# Minibinder swaps against a Coriobacteriales ATP-binding cassette protein

The target is an ATP-binding cassette domain-containing protein from Coriobacteriales.

Target sequence: MREVPVELRAISKRYGGFEAVKSVSFSLMEGELCALIGENGAGKSTLIRLITGLSEPSSGTISMFGQTGRREIRSCRERLGYMSDLNASYPNLTARDNLVVRCIEWGLPTNRSIDGVLSTVGLGEAGGKKVKNFSMGMRRRLDLAIALLGDPELLILDEPTNGLDPMGIVEVRKILTHLNKDQGKTILVSSHNLEEMHKLATDYLFISHGRLIRRMTAPQLEKSCRGGFVLHVDDLERTRSVLGDETSHSFLPDGSVLMRYEEKKEGRGIAIEALSTAGVRVAEAYSHRKSLEEFYSELIGRESEL

Starting minibinder: MTEEEELEEAIKELREVQEKLEKISDSGKPLDSPDARDLLRKFARLMRKIRKLAGPEQAKEYIKKL

In silico complex, binder last:
Amino acid sequence: MREVPVELRAISKRYGGFEAVKSVSFSLMEGELCALIGENGAGKSTLIRLITGLSEPSSGTISMFGQTGRREIRSCRERLGYMSDLNASYPNLTARDNLVVRCIEWGLPTNRSIDGVLSTVGLGEAGGKKVKNFSMGMRRRLDLAIALLGDPELLILDEPTNGLDPMGIVEVRKILTHLNKDQGKTILVSSHNLEEMHKLATDYLFISHGRLIRRMTAPQLEKSCRGGFVLHVDDLERTRSVLGDETSHSFLPDGSVLMRYEEKKEGRGIAIEALSTAGVRVAEAYSHRKSLEEFYSELIGRESEL
Amino acid sequence: MTEEEELEEAIKELREVQEKLEKISDSGKPLDSPDARDLLRKFARLMRKIRKLAGPEQAKEYIKKL
Repeated sequence: MREVPVELRAISKRYGGFEAVKSVSFSLMEGELCALIGENGAGKSTLIRLITGLSEPSSGTISMFGQTGRREIRSCRERLGYMSDLNASYPNLTARDNLVVRCIEWGLPTNRSIDGVLSTVGLGEAGGKKVKNFSMGMRRRLDLAIALLGDPELLILDEPTNGLDPMGIVEVRKILTHLNKDQGKTILVSSHNLEEMHKLATDYLFISHGRLIRRMTAPQLEKSCRGGFVLHVDDLERTRSVLGDETSHSFLPDGSVLMRYEEKKEGRGIAIEALSTAGVRVAEAYSHRKSLEEFYSELIGRESEL
Repeated sequence: MTEEEELEEAIKELREVQEKLEKISDSGKPLDSPDARDLLRKFARLMRKIRKLAGPEQAKEYIKKL
């Protein structure tokens, strides 16, 4: 039976007259790599602070690993690793010494697990180097190593790829994939950049203006952005007959037909040929693809209209 | 001793610990030696004290300078 490392039920957080989080409900399931996507100011940091216990909810409930009592939740929080500015590395210490100091601070063993954690984040050869001499990418990977101390079951990562060059992003993504797929860790990653989380995350939580506006799995996101083509035809009923009742299609505002075509590139040509043979005139045919940016803009735009 | 004086003393001691750790690193001794371990324990204790006296955000600023 899968555990539920985190569950929020109608969680709200107010700071004076400002409601930073507005009745948010979701579960984070064991083994998920969940991306919390939203603009800066959307409530991501507030949710993270509520989960990690740095803030108390104004209303609603949090459960962790099935526990709802305050004392039990505090104990459960020792099973999580949290990457934040508050746990920033010490620049004049080596990477290895940073991990030793953190273990001492947190009451964790300081034996051979330090080298294993350094190796996991790709810093095995850099353990003796002072952090002040690290690139931003190396420092970010050390921050992740710090979050891994104590071998937590749950990782909460605040903007782990923010500010990195493309190669640094690739390295962090590889580490997160390994932690999730090979070690089975449950991960919640905040980001304002959906593109950077694409193909890394198993699940997505979209947050805007303090509200959870959409939950989707990675297959659901892929399906929403799947390619297709638009046909302008002179006989919609005959087109349906030729392509079949099970063909996915929709009417666009201009009266054209959007045909979803997900499996083979030659299938487009086959469909057009079949329509022509059946006497349907195809006035225009062109590829239609919804980018991640386009999808995200539409999602946020619909929330603004509500 | 005032909290400000305690904080200044803790930071001064931390700088001394850092200098000693640097000497160990420069000498080629293993980082897990008893001497290095004792200094790292002192470092951790001093940082805990600094965070308690200054709060987490201000302690972060001291870390940047140390």

All structures and binding outcomes here are computed predictions, and none has been measured.

## Helix 2 and its surroundings

Step 1 is F43V. In the starting design, which serves as the first working design, F43 on binder helix 2 rests against target Y90, L93 and V101. For this variant, we'd expect weaker binding. Valine still reaches Y90 and V101 but lets go of L93, and hydrogen bonds from binder R37 and R51 to target T110 and Y90 also disappear. This hydrophobic patch probably needs the reach of the larger ring, so F43 stays.

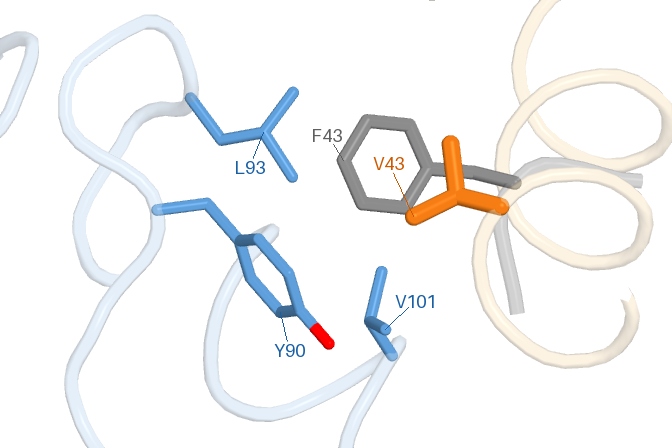
F43V beside target Y90, L93 and V101, with the old side chain gray, the new one orange and target residues blue. Dashes in these pictures mark polar contacts in a single prediction; the text follows the consensus of the predictions, so the two can differ.

Step 2 is R51Y. Binder R51 hydrogen-bonds to target Y90 and forms a salt bridge with E105, while sitting near the like charge of R102. The mutant should bind less avidly than the working design, by prediction. It has no reliable placement on the target, so its contacts cannot be read. Losing the charge that pairs with E105 is a plausible cause. R51 stays.

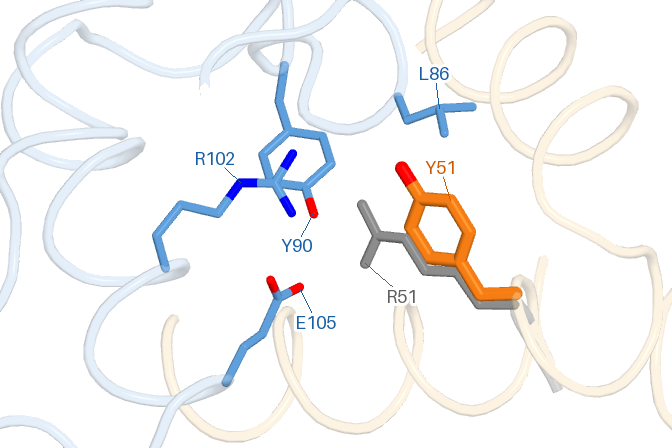
R51Y with target L86, Y90, R102 and E105.

Step 3 is D32E/R41W/K60H. Binder loop residue D32 has no lasting contact, R41 lies against target I104, and K60 on helix 3 forms a salt bridge with target D85. Modelled binding holds roughly steady. E32 grazes target V100, W41 keeps the I104 contact, and H60 packs against target D85 and L86, hydrogen-bonding to the D85 backbone. New salt bridges from binder D26 and E57 to target K130 and R49 may offset the lost one. None of the swaps is kept.

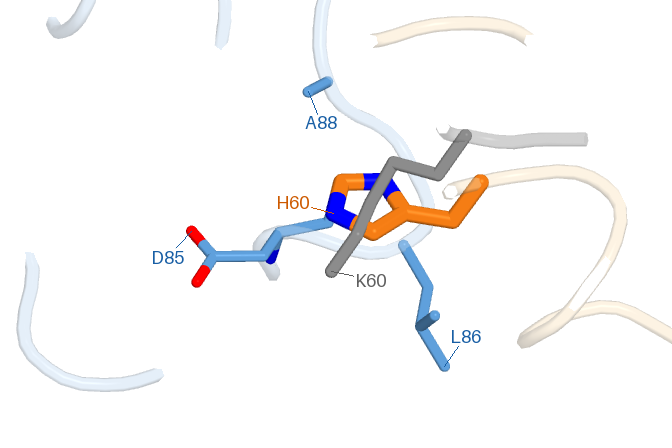
K60H with target D85, L86 and A88.

Step 4 is A44I, at a helix 2 alanine that touches target I104. The prediction puts this binder on par with the working design. Isoleucine additionally reaches target E105, and helix 1 gains contacts, but binder L40 comes away from target D97 and V100. The added bulk seems to trade one set of contacts for another. The swap is set aside.

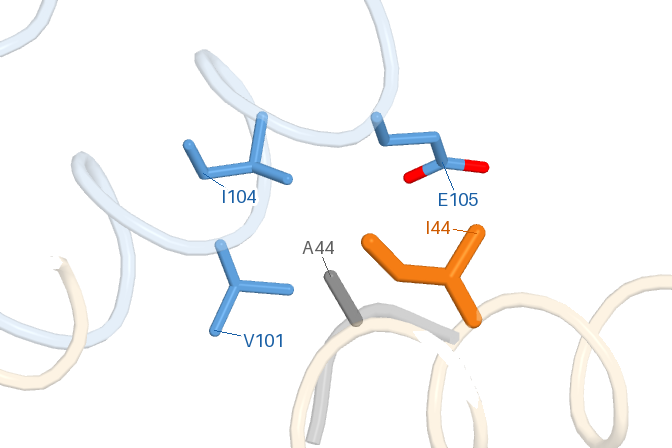
A44I with target V101, I104 and E105.

Step 5 is L21F/E22K/P30K. On binder helix 1, L21 brushes target L93 and E22 forms a salt bridge with target K130; P30, in the following loop, has no steady partner. This variant is predicted to bind worse. F21 settles against L93, while neither lysine holds a contact. Putting a positive charge near K130 could be costly, but this step cannot separate the swaps. All are dropped.

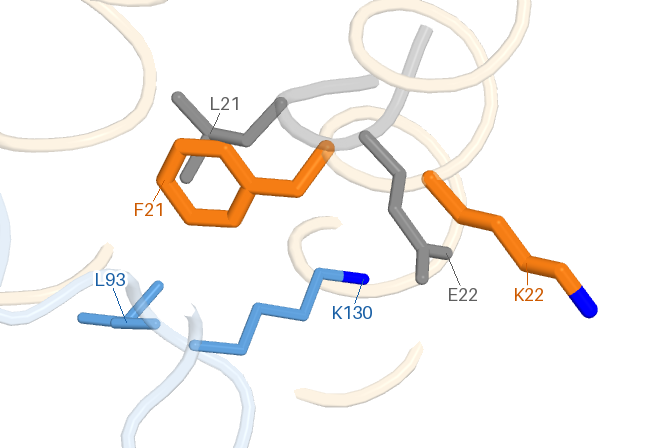
E22K and L21F with target L93 and K130.

Step 6 is L31Q/A44I/R51L. Binder loop residue L31 lightly touches target T94 and D97, A44 meets target I104, and R51 engages target Y90 and E105. We'd expect binding to be far weaker than the working design's. No dependable bound arrangement emerges. Since A44I alone is tolerated and R51Y also unsettles the complex, losing the arginine is the leading suspect, though L31Q may contribute. The working design stands.

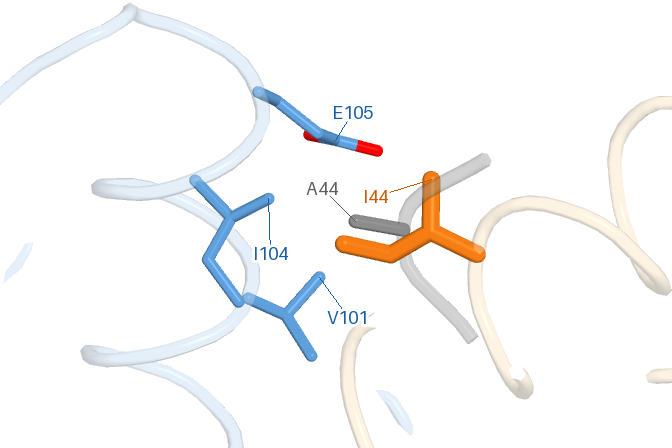
A44I, one of this step's swaps, with target V101, I104 and E105.

Step 7 is R37M. Binder R37, early in helix 2, hydrogen-bonds to target T110. The mutant is predicted to bind more avidly. Methionine gives up that bond and lies against target V100. A flexible nonpolar chain probably gains more by covering the valine than arginine does from a polar contact that competes with water. R37M enters the working design.

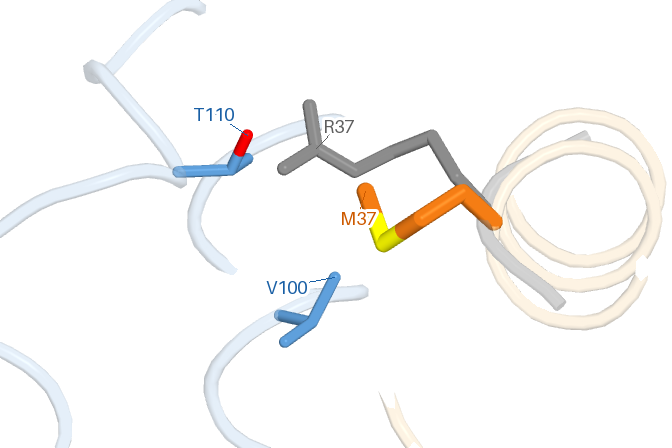
R37M with target V100 and T110.

## The flanking helices and the central patch

Step 8 is I63V. Binder I63, on helix 3, leans on target Y90. Computed binding stays about level. Valine retains Y90 and also meets target A88, suggesting that either branched hydrophobic residue serves here. The working design keeps I63.

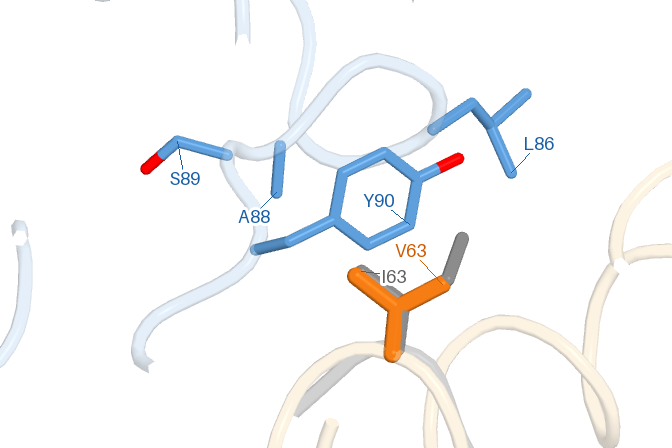
I63V with target L86, A88, S89 and Y90.

Step 9 is L21F alone, replacing the leucine that skims target L93. The modelled binder is likely looser than the working design. The ring packs more fully against L93, but binder E22 loses its packing against target K130. Extra nonpolar bulk seems a poor match this close to the charged target D97. The swap is dropped, and it may account for some of the decline in step 5.

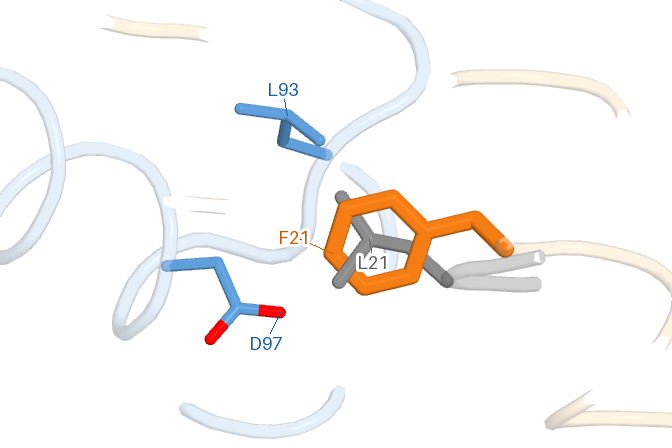
L21F with target L93 and D97.

Step 10 is L21Y, at the same leucine beside target L93. This variant is predicted to bind better. Tyrosine packs against target L93 and D97 and hydrogen-bonds to both D97 and the T94 backbone. Binder S25 also gains a hydrogen bond to target K130, and binder E57 meets target L86. E22 loses its K130 packing just as with phenylalanine, so that loss does not distinguish them. The hydroxyl probably does, by giving the ring polar partners at the rim of the hydrophobic patch. L21Y joins R37M in the working design.

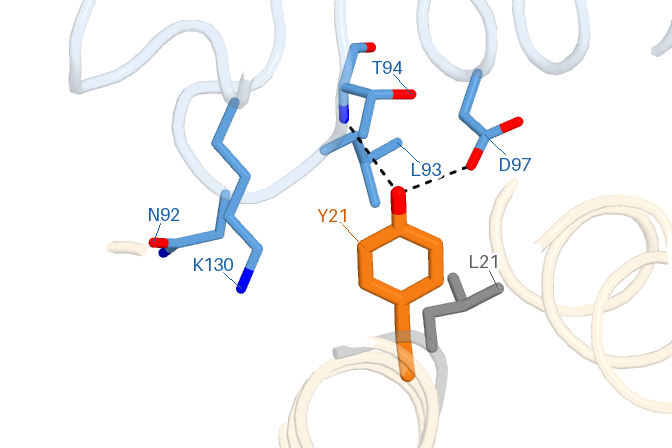
L21Y with target N92, L93, T94, D97 and K130.

Step 11 is E22D/L40F/K60E. Binder E22 now only grazes target N92 and K130, L40 covers target L93, D97, V100 and V101, and K60 pairs with target D85 while touching L86. We'd expect binding on par with the working design's. D22 forms a salt bridge with K130, F40 keeps all of the leucine's partners but L93, and E60 loses D85, merely brushing target L86 and N87. Gains and losses may cancel. The swaps are not carried forward.

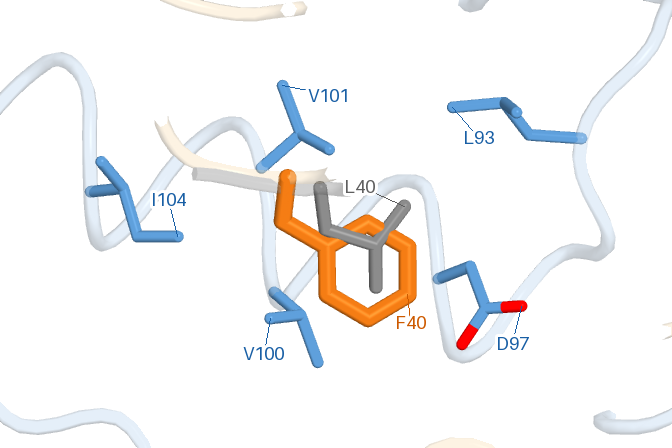
L40F with target L93, D97, V100, V101 and I104.

Step 12 is E22V/L31H/A44G. Binder E22 has glancing contact with target N92 and K130, as L31 does with target T94 and D97, while A44 sits against target I104. The mutant is expected to bind more avidly. V22 remains marginal, H31 packs against T94 and hydrogen-bonds to D97, and G44 only skims the surface. Along helix 2, binder R41 and M47 gain packing against target I104 and E105, and R51 bonds to the target L86 backbone. Histidine may suit the polar rim, and glycine may let the helix settle closer, but no swap is isolated. All three enter the working design.

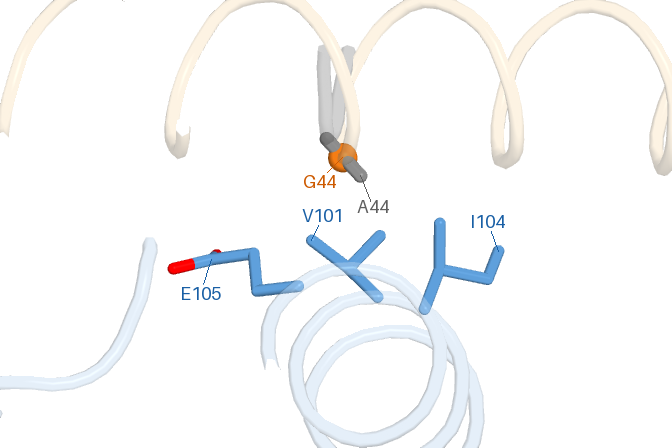
A44G with target V101, I104 and E105.

## The binder's C-terminus and the region around target Y90

Step 13 is L66Y. The binder's terminal L66 hydrogen-bonds through its backbone to target N92. Predicted binding drops. Y66 bonds backbone to backbone with N92, and binder I63 and K65 gain contacts, but the salt bridges from binder D26 and K60 to target K130 and D85 are lost. The larger ring may draw the tail into a fit that costs contacts elsewhere. L66 stays.

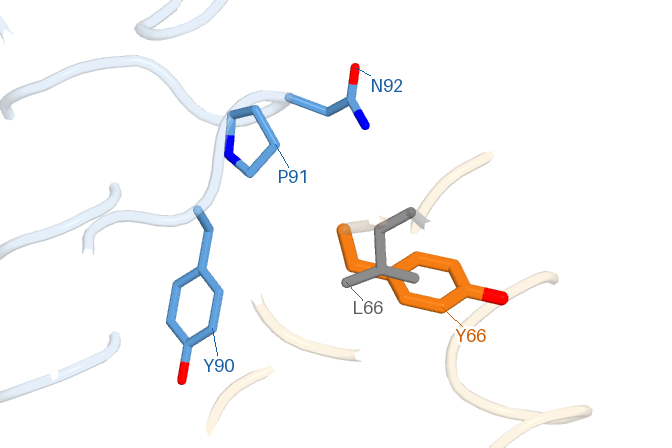
L66Y with target Y90, P91 and N92.

Step 14 is E19A/K64E/L66Y. Binder E19 and K64 have no persistent target contacts, and L66 has its backbone bond to target N92. The prediction is a far looser binder than the working design. A19 finds no partner, E64 forms a salt bridge with target R139, and Y66 keeps a bond to N92. Meanwhile, binder D26 loses its bridge to target K130, and M47 and K60 lose packing against target E105 and L86. L66Y probably contributes, though the contacts do not explain the size of the fall. All three are dropped.

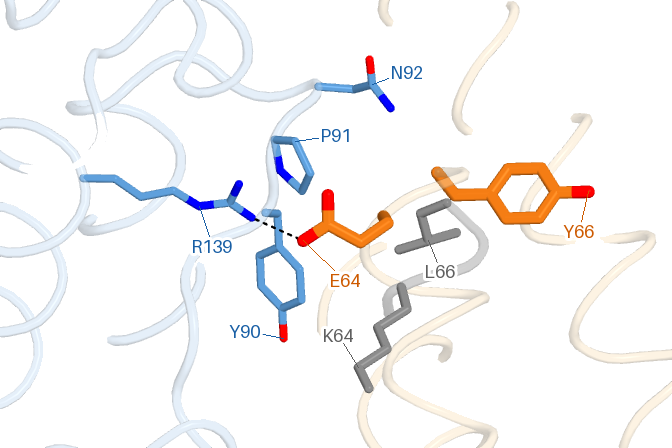
L66Y and K64E with target Y90, P91, N92 and R139.

Step 15 is K64E alone, at a helix 3 lysine with no regular partner. This variant is predicted to bind about the same. E64 also makes no steady contact, and binder R51 loses its bond to the target L86 backbone at little apparent cost. The charge reversal by itself therefore does not explain step 14, and its bridge to target R139 seems to depend on accompanying swaps. K64 stays.

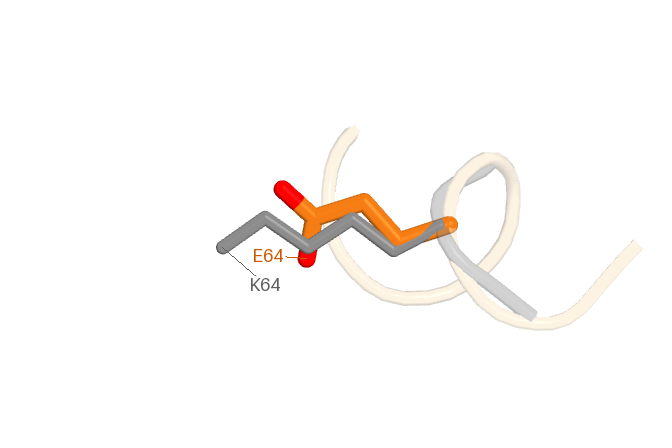
K64E, with no target residue near enough to be drawn.

Step 16 is M47E/K64E/L66Y. Binder M47 lies against target Y90 and E105, K64 is unengaged, and L66 bonds to target N92. We'd expect much weaker binding. The binder shifts on the target. E47 hydrogen-bonds to Y90 and pairs with target R102, but sits near the negative E105. E64 engages target A88, S89 and R139, and Y66 still bonds to N92. Elsewhere, binder Y21 loses its bond to the target T94 backbone, and L40 and R41 lose packing against target D97 and I104. Repulsion from E105 and the displaced fit may add to the cost of L66Y. The swaps are rejected.

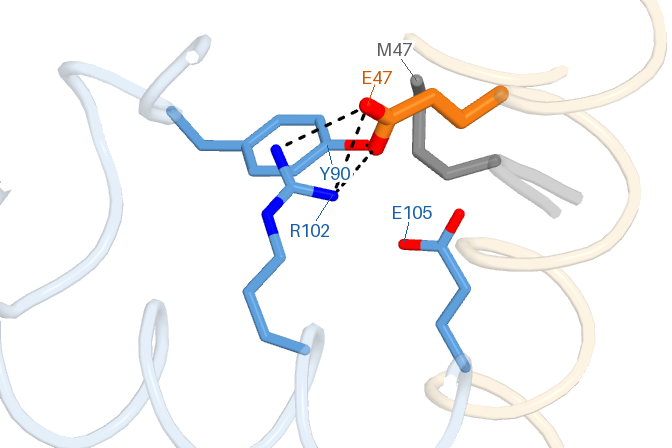
M47E with target Y90, R102 and E105.

## The whole interface

The best design overall comes from step 12 and carries L21Y/E22V/L31H/R37M/A44G. It is predicted to bind far better than the start, with a confidently modelled interface.

Final sequence: MTEEEELEEAIKELREVQEKYVKISDSGKPHDSPDAMDLLRKFGRLMRKIRKLAGPEQAKEYIKKL

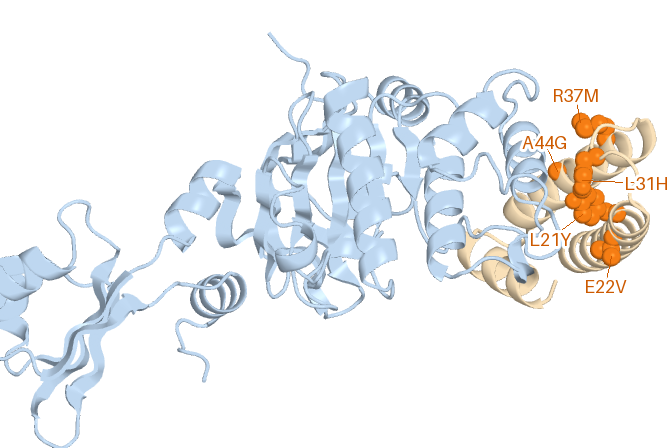
The final complex, with the target pale blue, the binder pale orange and side chains that differ from the start as orange spheres.

The predictions favor a nonpolar helix 2 face over target Y90, L93, V100 and V101, built from binder L40, a large ring at 43, M47 and methionine rather than arginine at 37. They favor arginine at binder 51, where it links target Y90 and E105. At the polar rim formed by target T94 and D97, they favor rings that can hydrogen-bond: tyrosine at binder 21 and, less certainly, histidine at 31.

Binder positions 22, 44 and 60 appear more permissive, and 63 accepts isoleucine or valine. Salt bridges from binder D26, E57 and K60 to target K130, R49 and D85 line the edges, though a new bridge is no guarantee of better predicted binding. The predictions argue against valine at binder 43, replacing R51, phenylalanine at 21 and tyrosine at 66, and, from combined swaps only, suggest caution with lysine at 22 or glutamate at 47.